Redesigning an antibody Fv against an I42-family protease inhibitor

The target was a protease inhibitor I42 family protein from the archaeon Candidatus Methanarcanum hacksteinii, and the sequence shown may be one domain of it. Proteins of this family are known as inhibitors of cysteine proteases. The binder was an antibody Fv, a heavy-chain variable domain paired with a light-chain one. Every structure and every ranking below was computed by structure prediction; none was measured in a laboratory.

Target sequence: MEDRVKLAVGETKEIILDSNPTTGYSWSIIRSDGLEVIEEFISDDTNGPVCGAGGKQHYRLSAKCPGGYEFMATYHKSWENDAIETFSLKIDVE

Starting design, heavy chain then light chain: VH: EVQLVESGGALVQPGRSLRLSCAASGFTFSNYRMHWVRQAPGKGLEWVSGISHNGIFIGYADSVKGRFTISRDNAKNSLYLQVNSLRAEDTALYYCVKGPNGKIMIVENLPEFTYWGQGTLVTVSS VL: DIVMTQFPLSLPVTPGEPASISCRSSQSLQSLFGSNFLDWYLQKPGQSPQLLIYLVSNRYSGVPDRFSGSGSGTDFTLKISRVEAEDVGVYYCMQSLRRETFGQGTRLEIK

Structure prediction before any mutation:
């Protein structure tokens, strides 16, 4: 799925993707050139992923310069390239 | 108009099983996360289970884990909850609930429980 | 699980007066990025719950301006500026930062 958003320089956007790292799958960013990206996984269980819970992968996106950017991530096992989910977002910074 | 119609609730003895169904219409069902939320008579709300738009991600409340199974059939616009090994504390009105669009994951656009059905009543009594 | 505690549990109000309902969480509902994952729901007598406010302060479509939400971290408030008869029911806060949990509910009644 692809979507498009507009940001001002320095404005942020937060994205949340489902994730269950206990299955060996995780999100990997494959395109983010020119974007500042901060990420945090938040487990459904308050004890964290060690207790076998799924959760949500959070991303915060911003850019320092005007321009067109793309954020793309794939959900796969770390030892495999075969993604079972893809997320894509086009970002216009003004 | 969004419609969510639950069915399958009944009066049953402890240890029995039921299959709850929810028929959805008025939206593109296959794009949305779905939930079951229950309410014991005279009590508050309890989230029971959720399933992502494509069925890959599934969650359960600890109180039902191992006994309940959520599923969906996107071709039939239907959500299901198989409720096994029923206990008296499972007595409740079970709501089918429409969640956020799983294909648009920007926080500002993702309210959690936007539409609720009328519920189907499960009564577990000996 | 994150425990959600509401107070008061019962709130009798005279029509036209303001009302305020508090919700406290056992852990911060704020992500590293500043969003607070707290919603408010209303269940009117004999009805299914309905969404009022999401992400602390955003009114859902069709919700009157007299409803407002505020707070951050662990402490949140729902306010009704002037209570109307149609506002009676049970109000629930709910967090979705982690596995979804509800408060125990606040019953708003006309006295």
């Amino acid at each position: 799925m692809e979507d498009r958003v507009k940001l001002a320089v320095g404005e942020t956007k937060e994205i949340i993707l489902d994730s269950n790292p206990t299955t060996g799958y995780s999100w990997s960013i494959i395109r983010s050139d020119g974007l500042e990206v901060i990420e945090e996984f938040i487990s459904d269980d308050t004890n964290g992923p060690v207790c076998g819970a799924g959760g949500k992968q959070h991303y915060r996106l911003s850019a320092k310069c005007p321009g067109g950017y793309e954020f793309m991530a794939t959900y796969h096992k770390s030892w495999e390239n075969d993604a079972i989910e893809t997320f894509s977002l086009k970002i216009d910074v003004e | 108009e969004v419609q969510l119609v639950e069915s399958g609730g009944a009066l049953v003895q402890p240890g029995r099983s039921l299959r709850l169904s929810c028929a959805a219409s008025g939206f593109t069902f296959s794009n949305y996360r779905m939930h079951w939320v229950r309410q014991a008579p005279g009590k508050g709300l309890e989230w029971v289970s959720g399933i992502s738009h494509n069925g890959i991600f599934i969650g359960y409340a600890d109180s039902v884990k191992g006994r309940f199974t959520i599923s969906r059939d996107n071709a039939k616009n239907s959500l299901y909850l198989q409720v096994n090994s029923l206990r008296a504390e499972d007595t409740a009105l079970y709501y089918c609930v429409k969640g956020p669009n799983g294909k648009i994951m920007i926080v500002e656009n993702l309210p959690e429980f936007t539409y609720w059905g009328q519920g189907t009543l499960v009564t577990v009594s000996s | 699980d994150i425990v959600m505690t509401q107070f008061p549990l019962s709130l009798p109000v005279t029509p036209g007066e303001p009302a305020s309902i508090s919700c406290r969480s056992s852990q911060s509902l704020q992500s590293l990025f500043g969003s607070n994952f707290l919603d408010w729901y209303l269940q009117k007598p004999g009805q299914s719950p309905q969404l009022l406010i999401y992400l602390v302060s955003n009114r859902y479509s069709g919700v009157p301006d007299r409803f407002s939400g505020s707070g951050s971290g662990t402490d949140f408030t729902l306010k009704i500026s002037r209570v109307e008869a149609e506002d009676v029911g049970v109000y629930y806060c709910m967090q979705s930062l982690r596995r979804e949990t509800f408060g125990q509910g606040t019953r708003l009644e006309i006295k």

Residues were numbered sequentially along each chain, not by an antibody scheme. The target site was formed mostly by strands, with loops at its edges. It mixed greasy residues (Ile16, Leu17, Ile38, Ile42, Phe87) with many acidic ones (Glu14, Asp18, Glu40, Asp44, Asp45, Glu85) and a few basic ones (Lys13, Lys56, Arg60). In the starting model, heavy-chain CDR-H3 ran along target residues 14 to 17, CDR-H2 lay near Asp18, Tyr75 and Glu85, and the light chain covered the stretch from Ile38 to Thr46 together with His58.

Trial 1 made two light-chain replacements in CDR-L1, Ser31 to Arg and Phe37 to Val. Predicted binding was greatly reduced, and the working design stayed as it was. Ser31 had hydrogen-bonded to target Glu14, while Phe37 had rested against Ile16 and His58. The variant gave no reliable placement, so its new contacts could not be read. Valine's smaller, non-aromatic side chain probably covered Ile16 and His58 less well, but the pair was not separated.

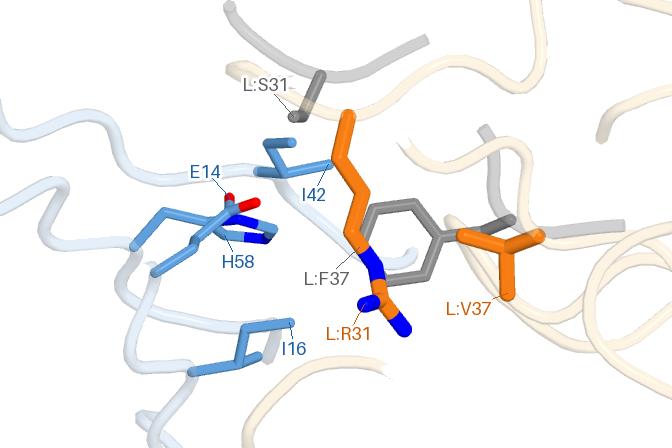
Light-chain Ser31 to Arg and Phe37 to Val near target Glu14, Ile16, Ile42 and His58, with the old side chains in gray, the new ones in orange and the target's residues in blue. These views use one predicted model apiece and draw its polar contacts as dashes; the text follows the consensus of the predictions, so the two can differ.

Trial 2 combined three light-chain replacements: Leu32 to Tyr and Phe33 to Tyr in CDR-L1, and Arg99 to Ala in CDR-L3. The variant ranked far lower and was dropped. Leu32 had touched target Glu40 and bonded to it through its own backbone; Phe33 had sat among Glu14, Ile38, Glu39, His58, Tyr59 and Arg60; Arg99 had paired backbone to backbone with Asp44. No dependable pose replaced these. Losing a positive charge beside an acidic stretch may have contributed, though any of the three could have done the damage.

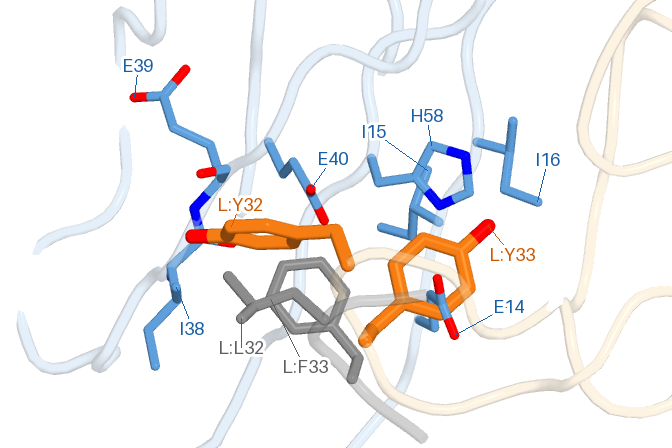
Light-chain Leu32 to Tyr and Phe33 to Tyr, laid onto the earlier design's pose, near target Ile38, Glu39, Glu40 and His58.

Trial 3 paired heavy-chain Ile106 to Arg, in CDR-H3, with light-chain Leu32 to Trp, in CDR-L1. It underperformed heavily in silico, and the working design was kept. Ile106 had made only marginal contact with a mixed patch that included target Val5, Lys13 and Leu89, and Leu32 had held its place beside Glu40. The model could not place the variant with confidence. Arginine put a charge where a greasy side chain had been, and tryptophan was much bulkier than leucine; either change may have been unwelcome.

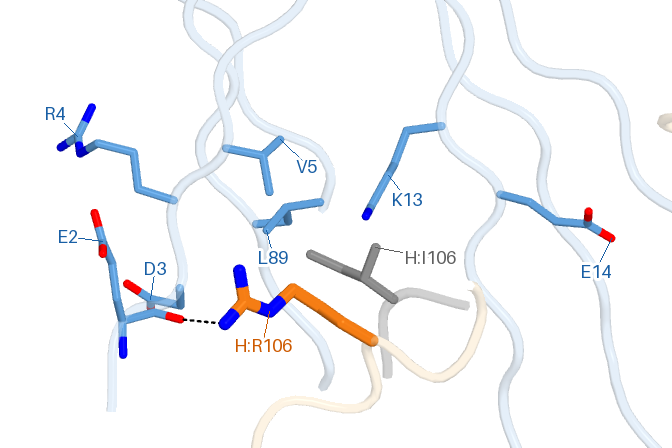
Heavy-chain Ile106 to Arg near target Asp3, Val5, Lys13, Glu14 and Leu89.

Trial 4 made a single replacement, heavy-chain Ile104 to His in CDR-H3. Predicted binding was essentially unchanged, and the working design was not updated. Isoleucine had rested against target Met1. Histidine kept that contact and added a hydrogen bond to Asp3, as a polar side chain could, while the backbone bond from light-chain Leu32 to Glu40 disappeared. The gain and the loss may have offset each other.

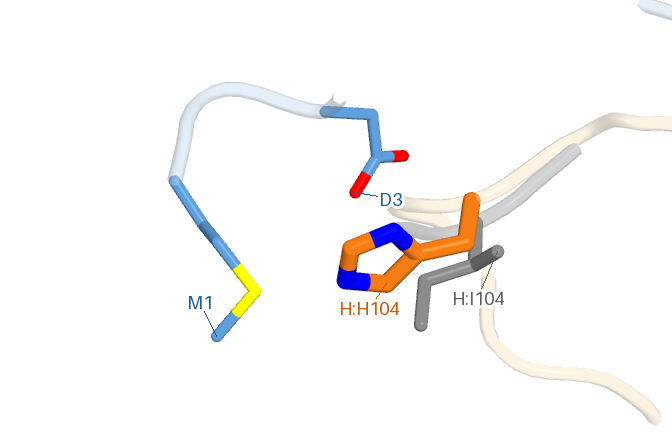
Heavy-chain Ile104 to His near target Met1 and Asp3.

Trial 5 joined heavy-chain Lys103 to Gly, in CDR-H3, to light-chain Arg99 to Tyr, in CDR-L3. The predicted effect was strongly negative, and neither replacement was carried forward. Lys103 had lain along target Met1, and Arg99 had met Asp44. The variant's pose was too uncertain to interpret. As with alanine in trial 2, tyrosine took a positive charge away from the acidic Asp44 and Asp45 region, a plausible but unisolated cause.

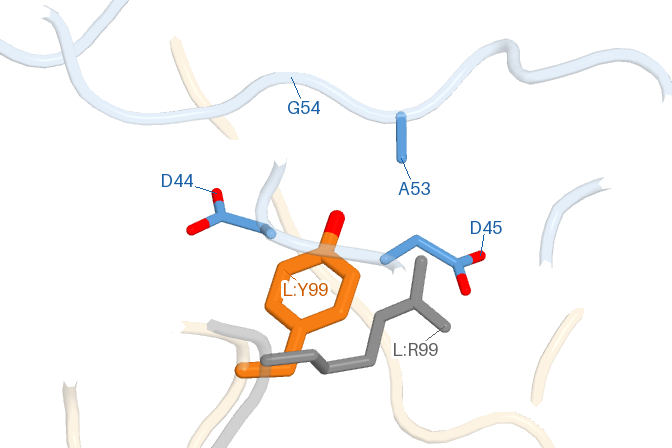
Light-chain Arg99 to Tyr near target Asp44, Asp45, Ala53 and Gly54.

Trial 6 brought together heavy-chain Gly55 to Ser in CDR-H2, heavy-chain Met105 to Lys in CDR-H3 and light-chain Ser31 to Arg in CDR-L1. This variant ranked higher and became the working design. Position 55 had no steady target contact before or after. Lys105 kept the backbone pairing with target Ile16 and lay against Leu17 and Phe87, where methionine had covered Ile16 and Leu17. Arg31 gave up the bond to Glu14 but formed a salt bridge with Glu40, a sensible match of opposite charges. Some neighboring light-chain contacts were lost, including that of Gln27 with Thr46. The three replacements arrived together, so none could claim the gain alone.

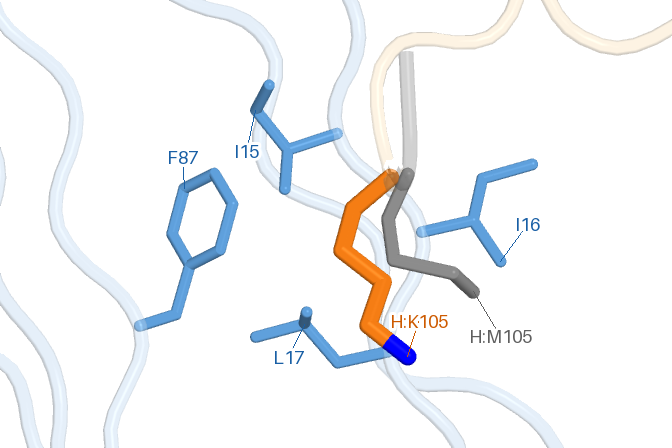
Heavy-chain Met105 to Lys near target Ile15, Ile16, Leu17 and Phe87.

Trial 7 changed three light-chain residues: Gln27 to Tyr in CDR-L1, and Leu97 to Tyr and Arg99 to Gln in CDR-L3. Predicted binding fell sharply, so the design from trial 6 was retained. Gln27 had only brushed target Thr46, Leu97 had covered Ile42, and Arg99 had paired with Asp44 and formed a salt bridge with Asp45. No trustworthy arrangement emerged. Glutamine could not supply the charge for that salt bridge, but the two tyrosines clouded the comparison.

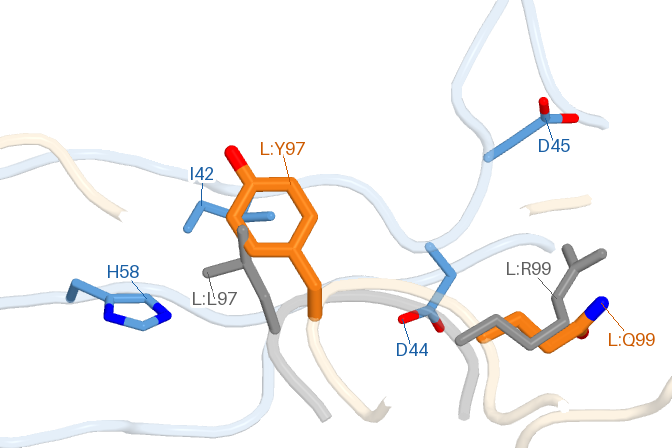
Light-chain Leu97 to Tyr and Arg99 to Gln near target Ile42, Asp44, Asp45 and His58.

Trial 8 tested one replacement, heavy-chain Val107 to Pro in CDR-H3. On its own it made the predicted binding far worse, and it was discarded. Val107 had paired backbone to backbone with target Glu14 and rested against Glu14 and Ile16. The proline variant had no well-defined pose. Proline suits an extended, paired backbone poorly, which probably explains much of the loss.

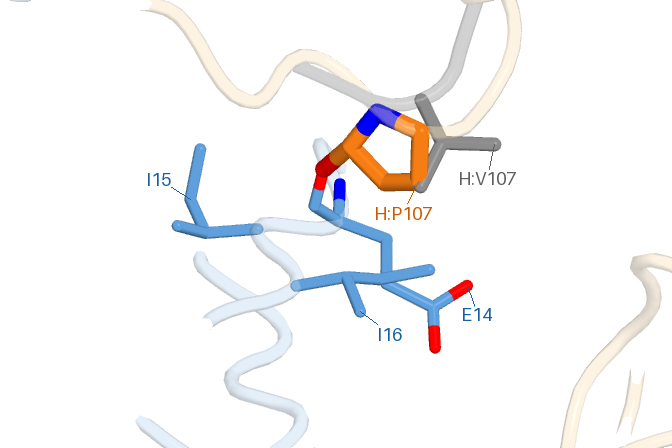
Heavy-chain Val107 to Pro near target Glu14, Ile15 and Ile16.

Trial 9 also made one replacement, heavy-chain Phe57 to Trp in CDR-H2. It ranked far lower, and phenylalanine stayed in the working design. Phe57 had nestled against target Asp18, Ser19 and Tyr75. Tryptophan kept Asp18 but moved to Asp44, with a new hydrogen bond there, and gave up Ser19 and Tyr75. Heavy-chain Arg33 also came near the like-charged Lys56. The extra bulk was probably hard to fit, and the new bond did not make up for it.

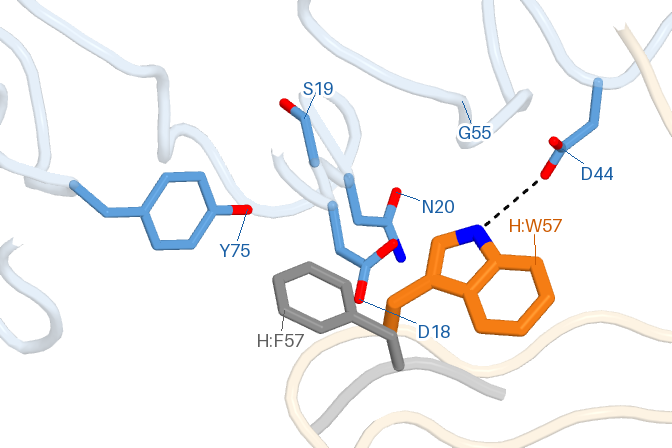
Heavy-chain Phe57 to Trp near target Asp18, Ser19, Asp44 and Tyr75.

Trial 10 combined two heavy-chain replacements, Ser52 to Arg in CDR-H2 and Val107 to Gly in CDR-H3. The predicted effect was again strongly negative, and the working design did not change. Ser52 had just reached target Asp18, while Val107 had held its paired position beside Glu14 and Ile16. The variant could not be placed reliably. Glycine removed the greasy side chain and, like proline, favors an extended backbone less than valine does; still, the arginine was a second possible cause.

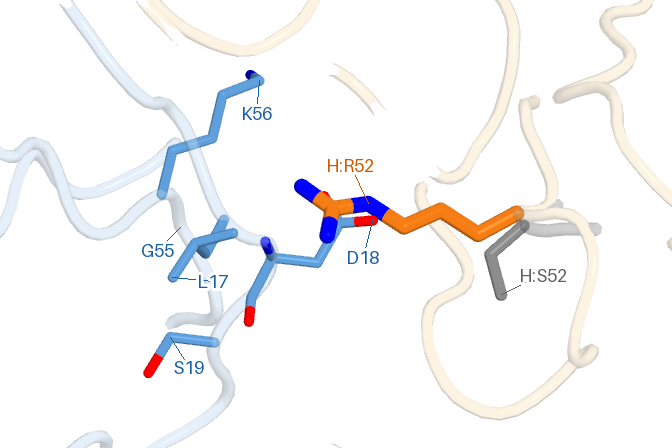
Heavy-chain Ser52 to Arg, laid onto the earlier design's pose, near target Leu17, Asp18, Ser19 and Lys56.

Trial 11 made three replacements: heavy-chain Ile56 to Thr in CDR-H2, and light-chain Phe33 to Met and Phe37 to Ala in CDR-L1. In silico it underperformed by a wide margin and was set aside. Ile56 had lain against target Ile84 and Glu85, Phe33 against Ile38, and Phe37 against Glu14, Ile16 and His58. Nothing dependable could be read from the new pose. Greasy or aromatic surface shrank at all three places, which probably weakened the packing, but the share of each was unknown.

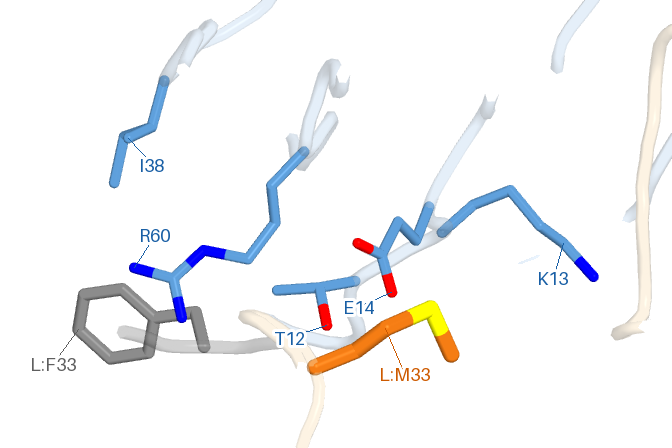
Light-chain Phe33 to Met near target Lys13, Glu14, Ile38 and Arg60.

Trial 12 made two light-chain replacements, Arg31 to Asn in CDR-L1 and Leu97 to Met in CDR-L3. Predicted binding improved, and both were carried forward. Arg31 had bridged to target Glu40 and touched Ile42 and Arg60; Asn31 instead hydrogen-bonded to Glu14 and His58. Met97 covered Ile42 just as leucine had. Gln27 regained Thr46, and Leu32 regained its backbone bond to Glu40, while heavy-chain Ile106 lost contacts with Ile15 and Leu89. A small polar side chain seemed well suited to the Glu14 and His58 pair, though the credit could not be divided.

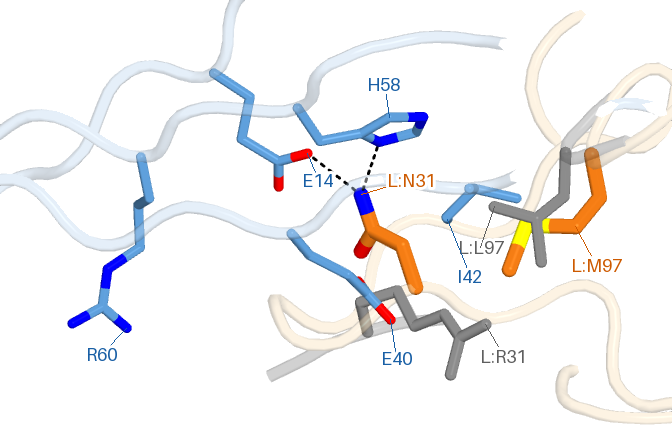
Light-chain Arg31 to Asn and Leu97 to Met near target Glu14, Glu40, Ile42 and His58.

Trial 13 made a single replacement, heavy-chain Pro111 to Leu in CDR-H3. The variant outperformed the working design in silico and took its place. Neither proline nor leucine had a steady contact with the target, and no other contact changed. The gain therefore belonged to this replacement, but the contacts did not explain it.

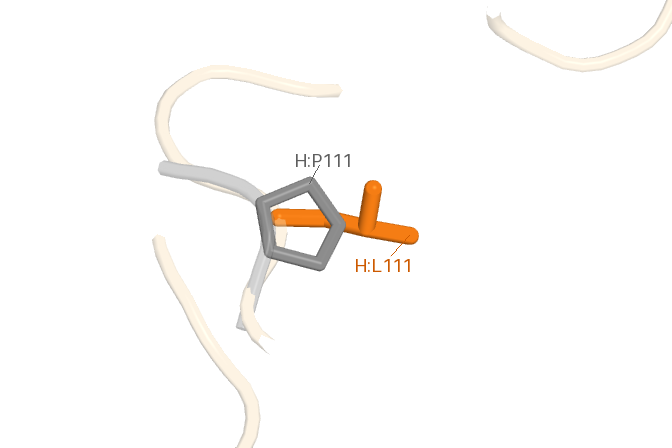
Heavy-chain Pro111 to Leu, with no target residue close enough to be drawn.

Trial 14 paired heavy-chain Ile104 to His, in CDR-H3, with light-chain Leu32 to Met, in CDR-L1. Predicted binding was about the same, and the design from trial 13 was kept. His104 lay against target Glu2, as isoleucine had, and Met32 kept both its touch on Glu40 and the backbone bond there. Heavy-chain Leu110 gained contact with Ile16, with no clear benefit.

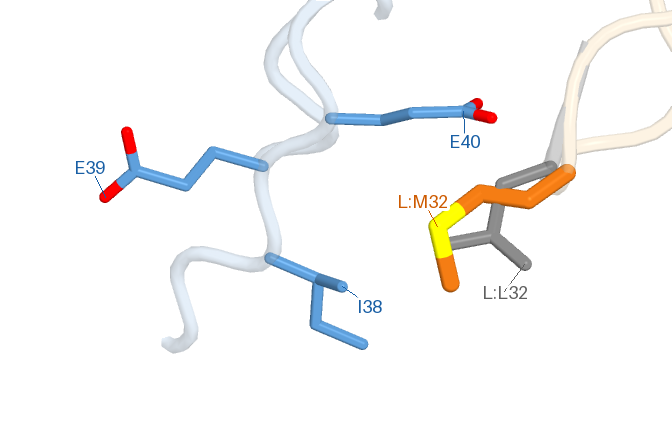
Light-chain Leu32 to Met near target Ile38, Glu39 and Glu40.

Trial 15 made only the light-chain replacement Leu32 to Met, in CDR-L1. Once more there was no clear change in the ranking, and leucine remained. Methionine preserved the contacts with target Glu40 and also reached Ile38. The two side chains are similar in size and greasiness, which probably made them interchangeable here.

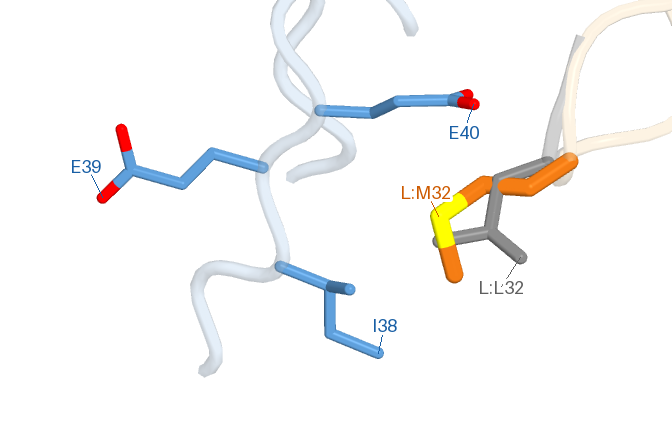
Light-chain Leu32 to Met near target Ile38, Glu39 and Glu40.

Trial 16 combined heavy-chain Arg33 to Pro, in CDR-H1, with light-chain Phe33 to Leu and Phe37 to Tyr, both in CDR-L1. It ranked far lower, and all three were rejected. Heavy-chain Arg33 had formed a salt bridge with target Asp18, which uncharged proline could not do. Light-chain Phe33 had filled the space around Ile38, His58 and Arg60, and Phe37 had covered Ile16 and His58. The model reached no confident placement, so the separate effects stayed unresolved.

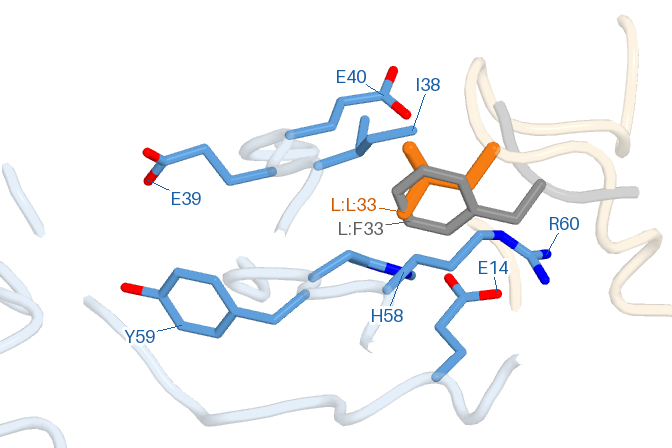
Light-chain Phe33 to Leu near target Glu14, Ile38, His58, Tyr59 and Arg60.

Trial 17 joined heavy-chain Phe57 to Tyr, in CDR-H2, to light-chain Arg98 to Gln and Arg99 to Asn, both in CDR-L3. Predicted binding was reduced, and the working design stood. Tyr57 kept phenylalanine's neighbors and added a hydrogen bond to target Glu85. Gln98 still bonded to the backbone of Ser43 but lost Ile42, Thr46 and the backbone of Asp45. Asn99 kept a backbone bond to Asp44 but lost the salt bridge with Asp45. Two positive charges had left an acidic stretch, which probably outweighed the new bond.

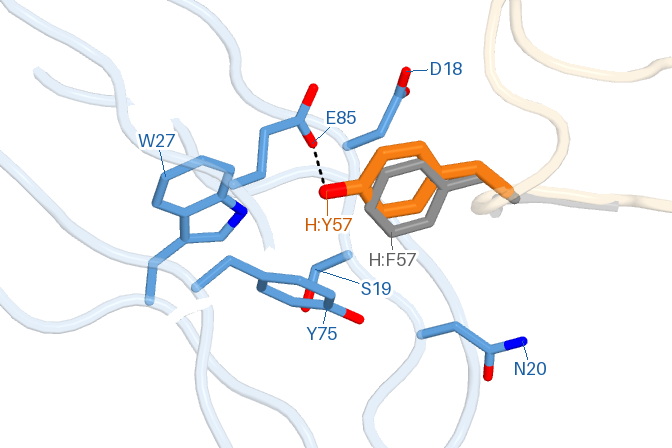
Heavy-chain Phe57 to Tyr near target Asp18, Ser19, Tyr75 and Glu85.

The overall best was the design from trial 13, predicted to bind far better than the start. It carried heavy-chain Ser55, Lys105 and Leu111 and light-chain Asn31 and Met97.

Final design, heavy chain then light chain: VH: EVQLVESGGALVQPGRSLRLSCAASGFTFSNYRMHWVRQAPGKGLEWVSGISHNSIFIGYADSVKGRFTISRDNAKNSLYLQVNSLRAEDTALYYCVKGPNGKIKIVENLLEFTYWGQGTLVTVSS VL: DIVMTQFPLSLPVTPGEPASISCRSSQSLQNLFGSNFLDWYLQKPGQSPQLLIYLVSNRYSGVPDRFSGSGSGTDFTLKISRVEAEDVGVYYCMQSMRRETFGQGTRLEIK

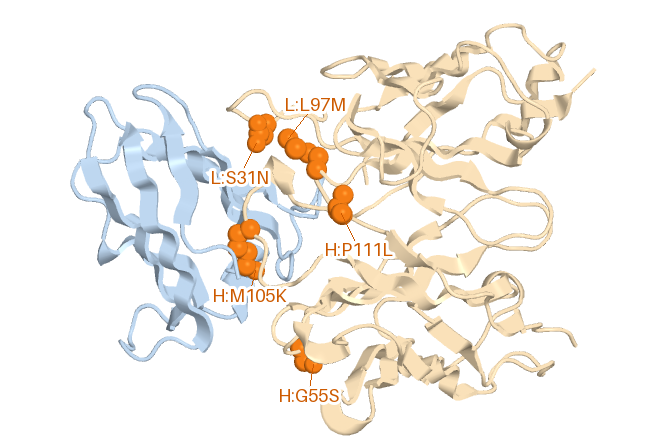
The whole final complex, with the target in pale blue, the binder in pale orange and the side chains that differ from the start as orange spheres.

Taken together, the predictions favored a binder that matched this target's mix of strand edge, greasy patches and acidic residues. In CDR-H3, heavy-chain position 107 wanted a residue at ease in an extended backbone: valine served, proline alone was very costly, and glycine failed in company. Lysine at 105 was compatible with the backbone pairing to Ile16. Position 104 tolerated isoleucine or histidine.

In CDR-H2, heavy-chain position 57 favored phenylalanine beside Asp18, Ser19 and Tyr75. Tryptophan was clearly disfavored, while tyrosine was never tested alone. Heavy-chain Arg33 suited Asp18 by charge, although its only replacement came in a group.

On the light chain, aromatic Phe33 and Phe37 appeared worth keeping, since every variant that altered either ranked far lower, always alongside other changes. Position 32 accepted leucine or methionine; the bulkier aromatics appeared only in failing combinations. Position 31 looked best as a small polar asparagine facing Glu14 and His58, and position 97 as a flexible greasy residue over Ile42. Arginine at 98 and 99 fitted the acidic Asp44 and Asp45 stretch, and no uncharged substitute there held its rank, though none was tried alone.

The predictions therefore advised against breaking the CDR-H3 backbone pairing, overfilling the Phe57 site, trimming the light-chain aromatics or removing positive charge near Asp44 and Asp45. Leu111 added a caution: a replacement could help in silico without touching the target at all.